The target is a ComF family protein from Prevotella, possibly a single domain of it, and the starting binder is a nanobody of 123 residues.

Target: MDNSTARLFWGIAKIERCASWIDYESHTSCAKAIYALKYGNRPDIGFALGQLVADEMQPTGFFDGIDCIVPLPLHRKRQRERGYNQSREFALGLCSVLHIDLCDDAVERLRNTKSQASLVHGERSTNIKDAFGVVRPEALNGKHVLMVDDIVTTGATLSECIKAINKDTDARVSVLTIGRAKH

Starting design: QVQLQESGGGLVQAGGSLRLSCTASGRTSNIDISGWFRQAPGKDREFVAAISTSGGETDNAGSVKGRFTISRDNAKNTVYLQMNSLKPEDTAVYYCAALVSYSRGGFAYRVYWGQGTQVTVSS

In silico complex, binder last:
């Protein structure tokens, strides 16, 4: 089954739509990959990329009926260290073209649990509980929300965030990523 | 644009078998992937199995591998889930899903869900 977008997201339990822009074939695929690799310390490039993705995907109808865009939150410590959230800059770029509201205060990443991941390479802690919390469910209830992330590897982080939203709200959730990286 | 109807759920004793059906209607020619998910009370909906429309390739969750088989009858627009060696932990509402691409190339999908069918496995 050669369906990279479906393979990425079918493990996410309850979603309405999914897309990965890297898997969106166009005549500019190489340029898009180069942008994805280069923008990591440039929030202005993240914003511009969000505008580009919105322009390219809007004619497909993918964004029809989406009420708000929710960027995947960073852990608060990493937010302080970096000074910006790349997924939030991407989301702002989308919002500027689509005229859809940004919702960046309803979901937060819970405090970083000190797992032994640094001691056991690649191990996912079975104690990753409540890694995401919905702090303003009223902002999401009754809405079709679009979760966005910039680069994903396995989708596990997105899945945990979507599970938290599905547990605590009646929101309908769709997903968009810029692309995926595989190690 | 696509409607999915599950059937075949019910009560069965552990070790038994059930066959679920999911019949698609509407614009079914655009379905790229069909699958089954399940949700037990108080738990997240989880992937069970999927089958591609072209090629008939399948994928199964590890927890059901070797016991559940997904198959398709394109003439009837129907996807089946054969569930053998059923266990009490298989008790859930089972949902059919279909992935319809927004355009050729398969980069973005709309997911259609059925209403679900209850499977209860008694010990």
């Amino acid at each position: 089954m050669d369906n990279s977008t479906a393979r990425l997201f079918w493990g996410i339990a309850k979603i309405e739509r999914c897309a990965s822009w890297i898997d969106y074939e166009s005549h500019t695929s190489c340029a898009k990959a180069i942008y994805a690799l280069k923008y990591g310390n440039r929030p202005d490039i993240g914003f511009a990329l969000g505008q580009l993705v919105a322009d390219e995907m809007q004619p497909t109808g993918f964004f029809d009926g989406i009420d708000c865009i929710v960027p995947l939150p960073l852990h608060r410590k990493r937010q302080r260290e970096r000074g910006y959230n790349q997924s939030r800059e991407f989301a702002l770029g989308l919002c500027s073209v689509l005229h859809i509201d940004l919702c960046d205060d309803a979901v937060e990443r819970l405090r970083n649990t000190k797992s032994q991941a640094s001691l056991v390479h690649g191990e996912r802690s079975t104690n990753i509980k409540d890694a995401f919390g919905v702090v303003r469910p009223e902002a999401l209830n009754g809405k079709h929300v679009l979760m966005v992330d910039d680069i994903v590897t396995t989708g596990a982080t997105l899945s945990e965030c979507i599970k938290a939203i599905n547990k605590d709200t009646d929101a309908r959730v769709s997903v968009l990523t810029i692309g995926r990286a595989k190690h | 644009q696509v409607q999915l109807q599950e059937s075949g759920g019910g009560l069965v004793q552990a070790g038994g078998s059930l066959r679920l059906s999911c019949t698609a209607s509407g614009r079914t020619s655009n379905i790229d992937i069909s699958g089954w998910f399940r949700q037990a009370p108080g738990k997240d909906r989880e992937f069970v199995a999927a089958i591609s429309t072209s090629g008939g390739e399948t994928d199964n969750a590890g927890s059901v591998k070797g016991r559940f088989t997904i198959s398709r009858d394109n003439a009837k627009n129907t996807v089946y889930l054969q569930m053998n060696s059923l266990k009490p932990e298989d008790t859930a509402v089972y949902y059919c899903a279909a992935l319809v691409s927004y355009s050729r190339g398969g980069f973005a999908y709309r997911v259609y869900w059925g209403q679900g069918t209850q499977v209860t496995v008694s010990s």

Numbering is sequential along each chain, without an antibody scheme. All structures and changes in binding described here come from computation, not experiment.

The nanobody lays CDR3 along the target, pairing the backbones of F107, Y109 and V111 with target S20, C18 and E16, respectively. Binder F47, A50 and D59 surround target W10, while L99 rests against target A6 in the same helix.

## L99D

For the L99D variant, binding to the target probably deteriorates sharply. Leucine offers a nonpolar surface to target A6, whereas the aspartate variant has no reliable pose. Burying a charge there is plausibly costly.

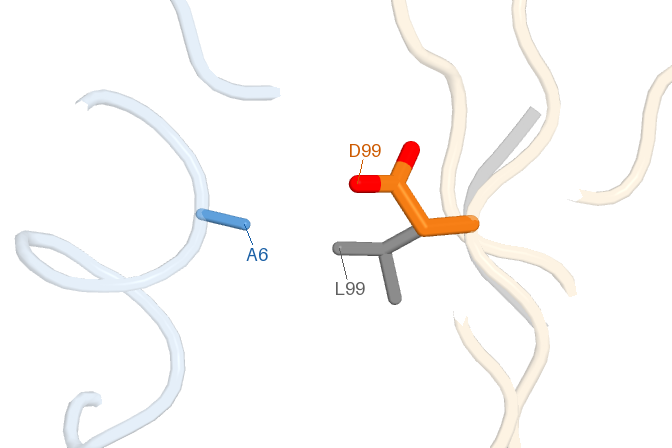
L99D laid onto the earlier pose beside target A6, with the old side chain gray, the new one orange and target residues blue. These views use one predicted model apiece and draw its polar contacts as dashes; the text follows the consensus of the predictions, so the two can differ.

## L99T

The complex bearing L99T is likely looser than that of the running best. It too cannot be placed with confidence. Threonine is neutral but short and polar, suggesting that the site near target A6 needs hydrophobic bulk.

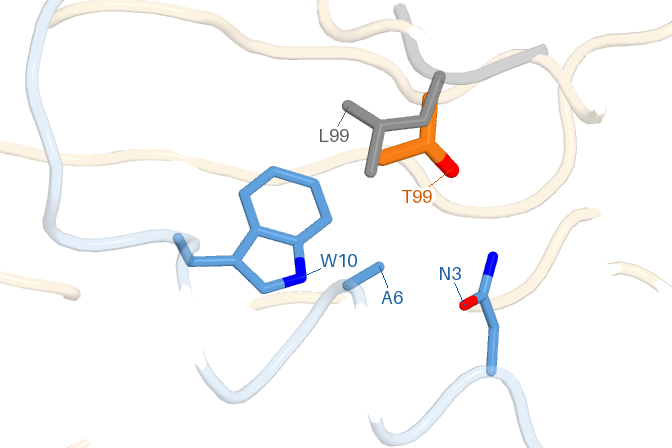
L99T with target N3, A6 and W10.

## E57I

With E57I, predicted binding holds steady. Isoleucine still touches target M1 but cannot hydrogen-bond to its backbone as glutamate does, and binder Y109 loses its packing against target N3. Neither interaction appears essential.

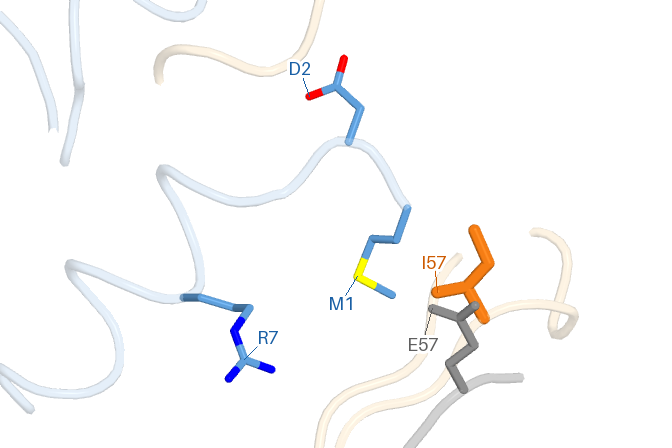
E57I with target M1, D2 and R7.

## Y109H

For Y109H, binding probably persists unchanged. Histidine keeps the hydrogen bond to target N3 and the backbone pairing with C18, but gives up tyrosine's packing against N3, T5 and C18. Elsewhere, binder A108 leaves target A19, while binder F107 and W113 reach target W21 and K14. A smaller aromatic ring seems adequate.

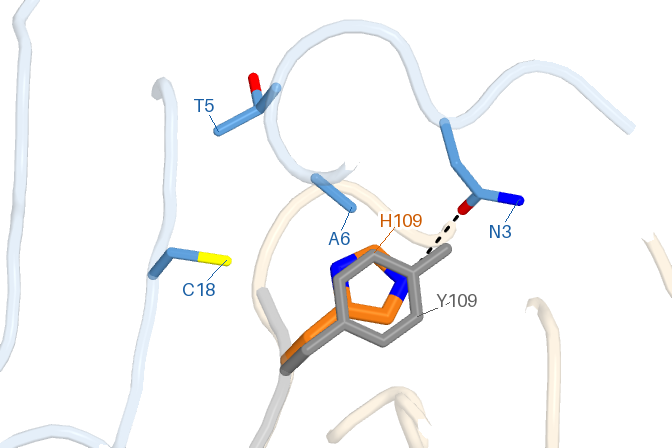
Y109H with target N3, T5, A6 and C18.

## Y109R

The Y109R complex is likely far looser than that of the running best. No dependable pose emerges. A flexible, charged chain may fit poorly between target T5 and C18, where either ring is accommodated.

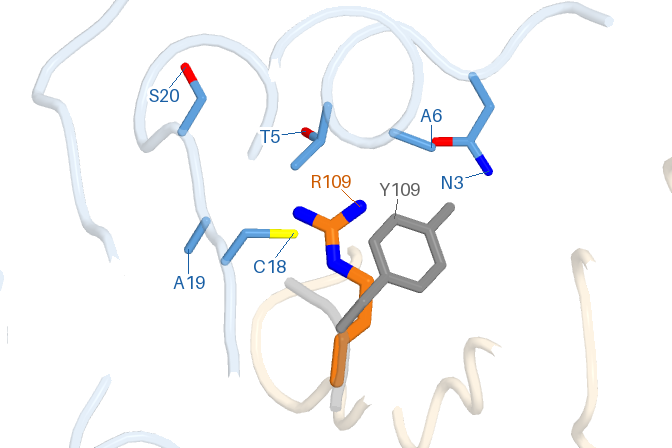
Y109R laid onto the earlier pose among target N3, T5, A6, C18, A19 and S20.

## R110G

On introducing R110G, modelled binding drops steeply. The arginine only grazes target E16 and R17, so its contacts do not explain why the variant lacks a credible pose. Glycine may loosen the backbone between binder Y109 and V111, both paired with the target.

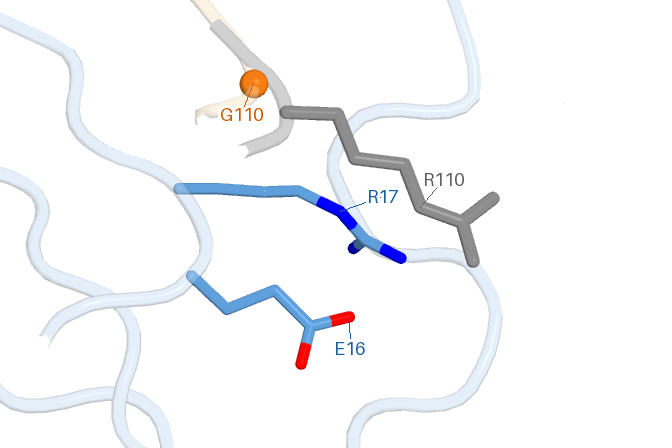
R110G with target E16 and R17.

## L99W

For L99W, binding to the target probably improves. Where leucine touches target A6, the larger indole reaches target W10, consistent with a preference for hydrophobic bulk. Binder D59 gains a salt bridge to target R7, and W113 meets target K14. These gains apparently outweigh binder R110 approaching the like-charged target R172 and lost contacts with target M1, N3 and T5. L99W becomes the running best.

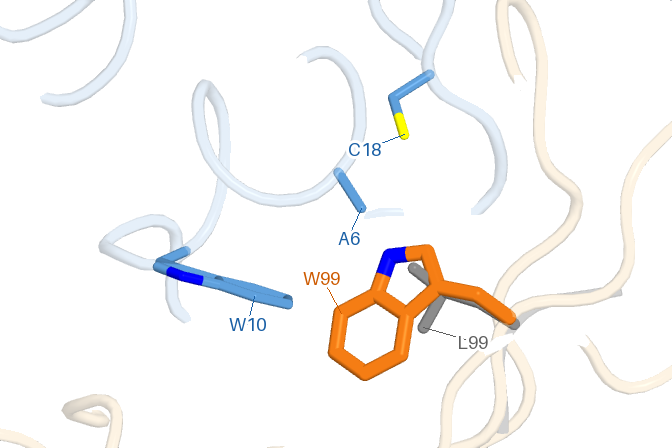
L99W with target A6, W10 and C18.

## A108V

The complex bearing A108V is likely much looser than that of the running best. Valine adds target Y24 and M57 to alanine's contacts with A19 and F62. However, binder F107 loses its backbone pairing with target S20, and E57 its hydrogen bond to target M1. The branched side chain may wedge the paired backbones apart.

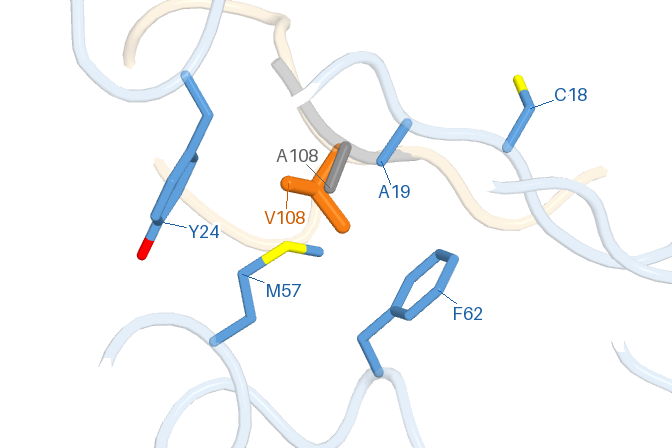
A108V with target C18, A19, Y24, M57 and F62.

## G105N/G106E

With G105N/G106E, predicted binding stays level. Binder position 105 has no persistent contact before or after, and 106 exchanges a glancing touch on target T5 for one on M1. Binder R110 moves away from target R17 and R172, while W113 leaves target K14. These loop positions seem exposed enough to tolerate polar side chains.

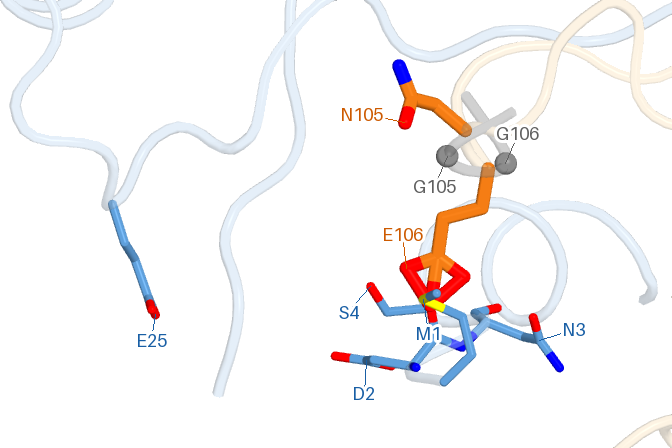
G105N/G106E with target M1, D2, N3, S4 and E25.

## Y109G

For Y109G, binding probably deteriorates severely. Tyrosine both lies against target C18 and pairs with its backbone, whereas the glycine variant finds no trustworthy pose. Removing the ring likely leaves a gap and makes the paired segment more flexible.

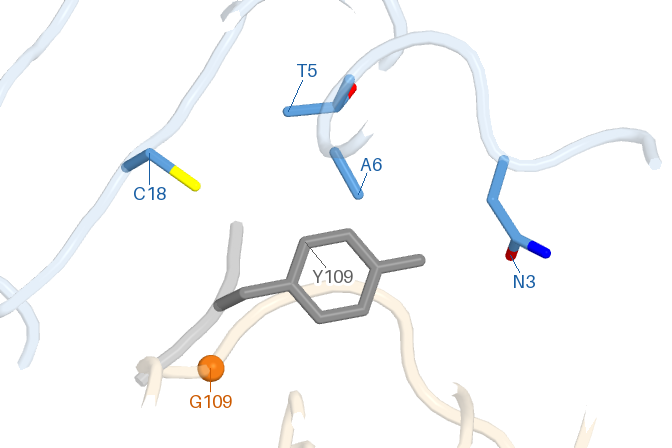
Y109G laid onto the earlier pose among target N3, T5, A6 and C18.

## G106L/F107A

The G106L/F107A complex is likely tighter than that of the running best. Alanine trades phenylalanine's contacts with target D23, Y24 and M57 for one with T5, preserving the backbone pairing with S20. Leucine brushes target W21, E56, M57 and T60, and binder R110 withdraws from target R172. Shifting the bulk along the loop may seat it better, although neither mutation can be credited alone. Both join L99W in the running best.

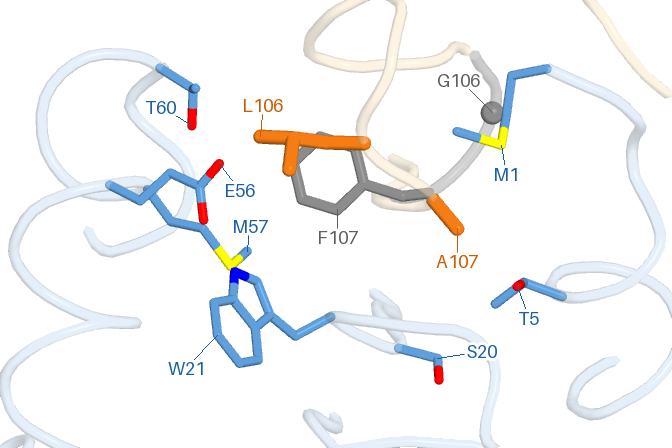
G106L/F107A with target M1, T5, S20, W21, E56, M57 and T60.

## A50E/Y109L

With A50E/Y109L, modelled binding falls sharply. The variant has no convincing pose. Glutamate replaces a methyl group lying against target W10, and leucine replaces the ring against target A6 and C18. A buried charge, the missing ring or both could be responsible.

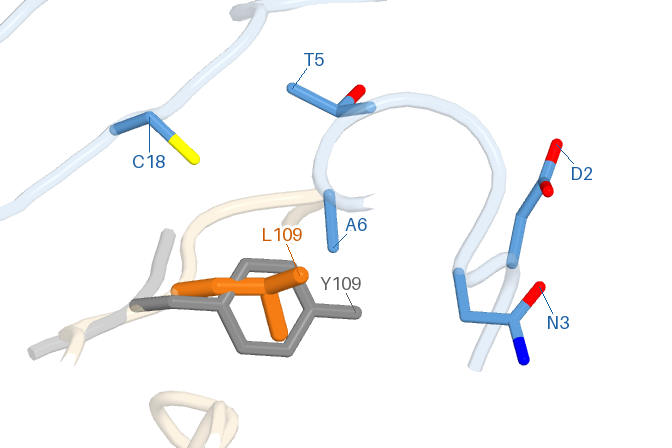
The Y109L mutation of this pair, with target D2, N3, T5, A6 and C18.

## A107S/R110K

For A107S/R110K, binding probably remains much the same. Serine preserves alanine's contacts with target T5 and S20. Lysine only skims target E16 and R17, losing the salt bridge and hydrogen bond that arginine now makes to E16, but also easing the like-charge approach to R17. Binder R45 leaves target K14. Given the R110G result, having a side chain at 110 may matter more than these particular bonds.

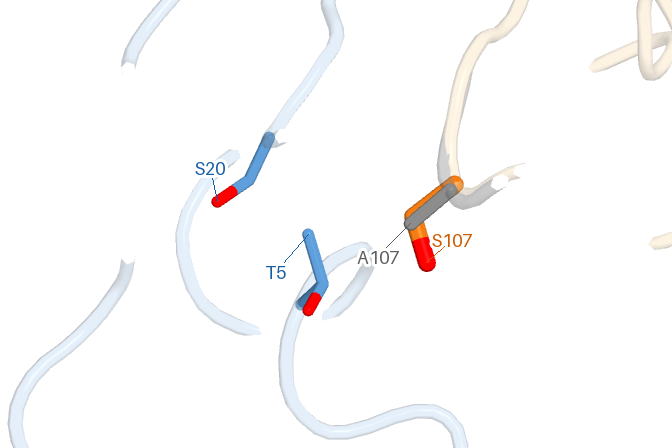
The A107S mutation of this pair, with target T5 and S20.

## I33A

The complex bearing I33A is likely tighter than that of the running best. Isoleucine in CDR1 touches target N3, A6 and W10, whereas alanine retains only W10. Binder E57 now contacts target N3 and hydrogen-bonds to the S4 backbone, and binder F37 shifts from target W10 to I12. The D59 salt bridge to target R7 and the Y102 contact with target T60 disappear. The smaller residue may let the target's N-terminal segment settle closer. I33A is carried forward.

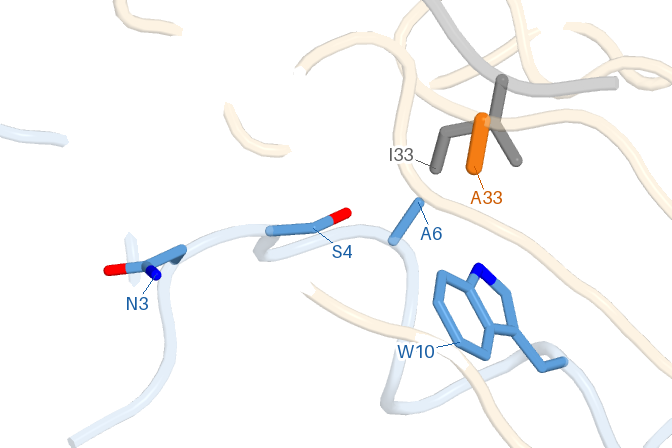
I33A with target N3, S4, A6 and W10.

## T58N

With T58N, predicted binding is essentially unaltered. Either residue hydrogen-bonds to target R7 through its own backbone, which probably explains the indifference to the side chain. A contact gained between binder A107 and target T5 brings no evident benefit.

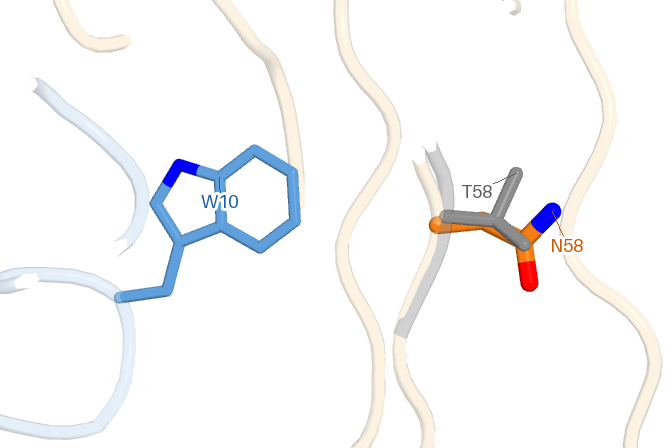
T58N with target W10.

## What the target favors

The best design overall is I33A/L99W/G106L/F107A, with a confidently modelled interface and predicted binding far stronger than at the start.

Final design: QVQLQESGGGLVQAGGSLRLSCTASGRTSNIDASGWFRQAPGKDREFVAAISTSGGETDNAGSVKGRFTISRDNAKNTVYLQMNSLKPEDTAVYYCAAWVSYSRGLAAYRVYWGQGTQVTVSS

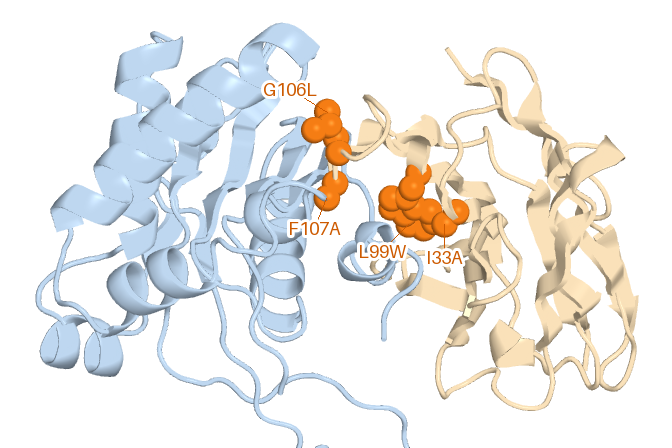
The final complex, with the target pale blue, the binder pale orange and side chains that differ from the start as orange spheres.

The predictions favor preserving the backbone pairing of binder 107, 109 and 111 with target S20, C18 and E16. Along this stretch, they favor alanine at 108, an aromatic ring at 109 and arginine or lysine at 110. A small residue suits 107 when accompanied by leucine at 106. Around target W10, they favor tryptophan at binder 99 and alanine at 33, with F47 and A50 retained. Binder positions 57, 58 and 105 appear more permissive.

The predictions argue against short polar or acidic residues at 99, valine at 108, arginine at 109, glycine at 109 or 110, and the A50E/Y109L combination. Added bulk appears useful where it reaches target W10, but costly where it disturbs the backbone pairing.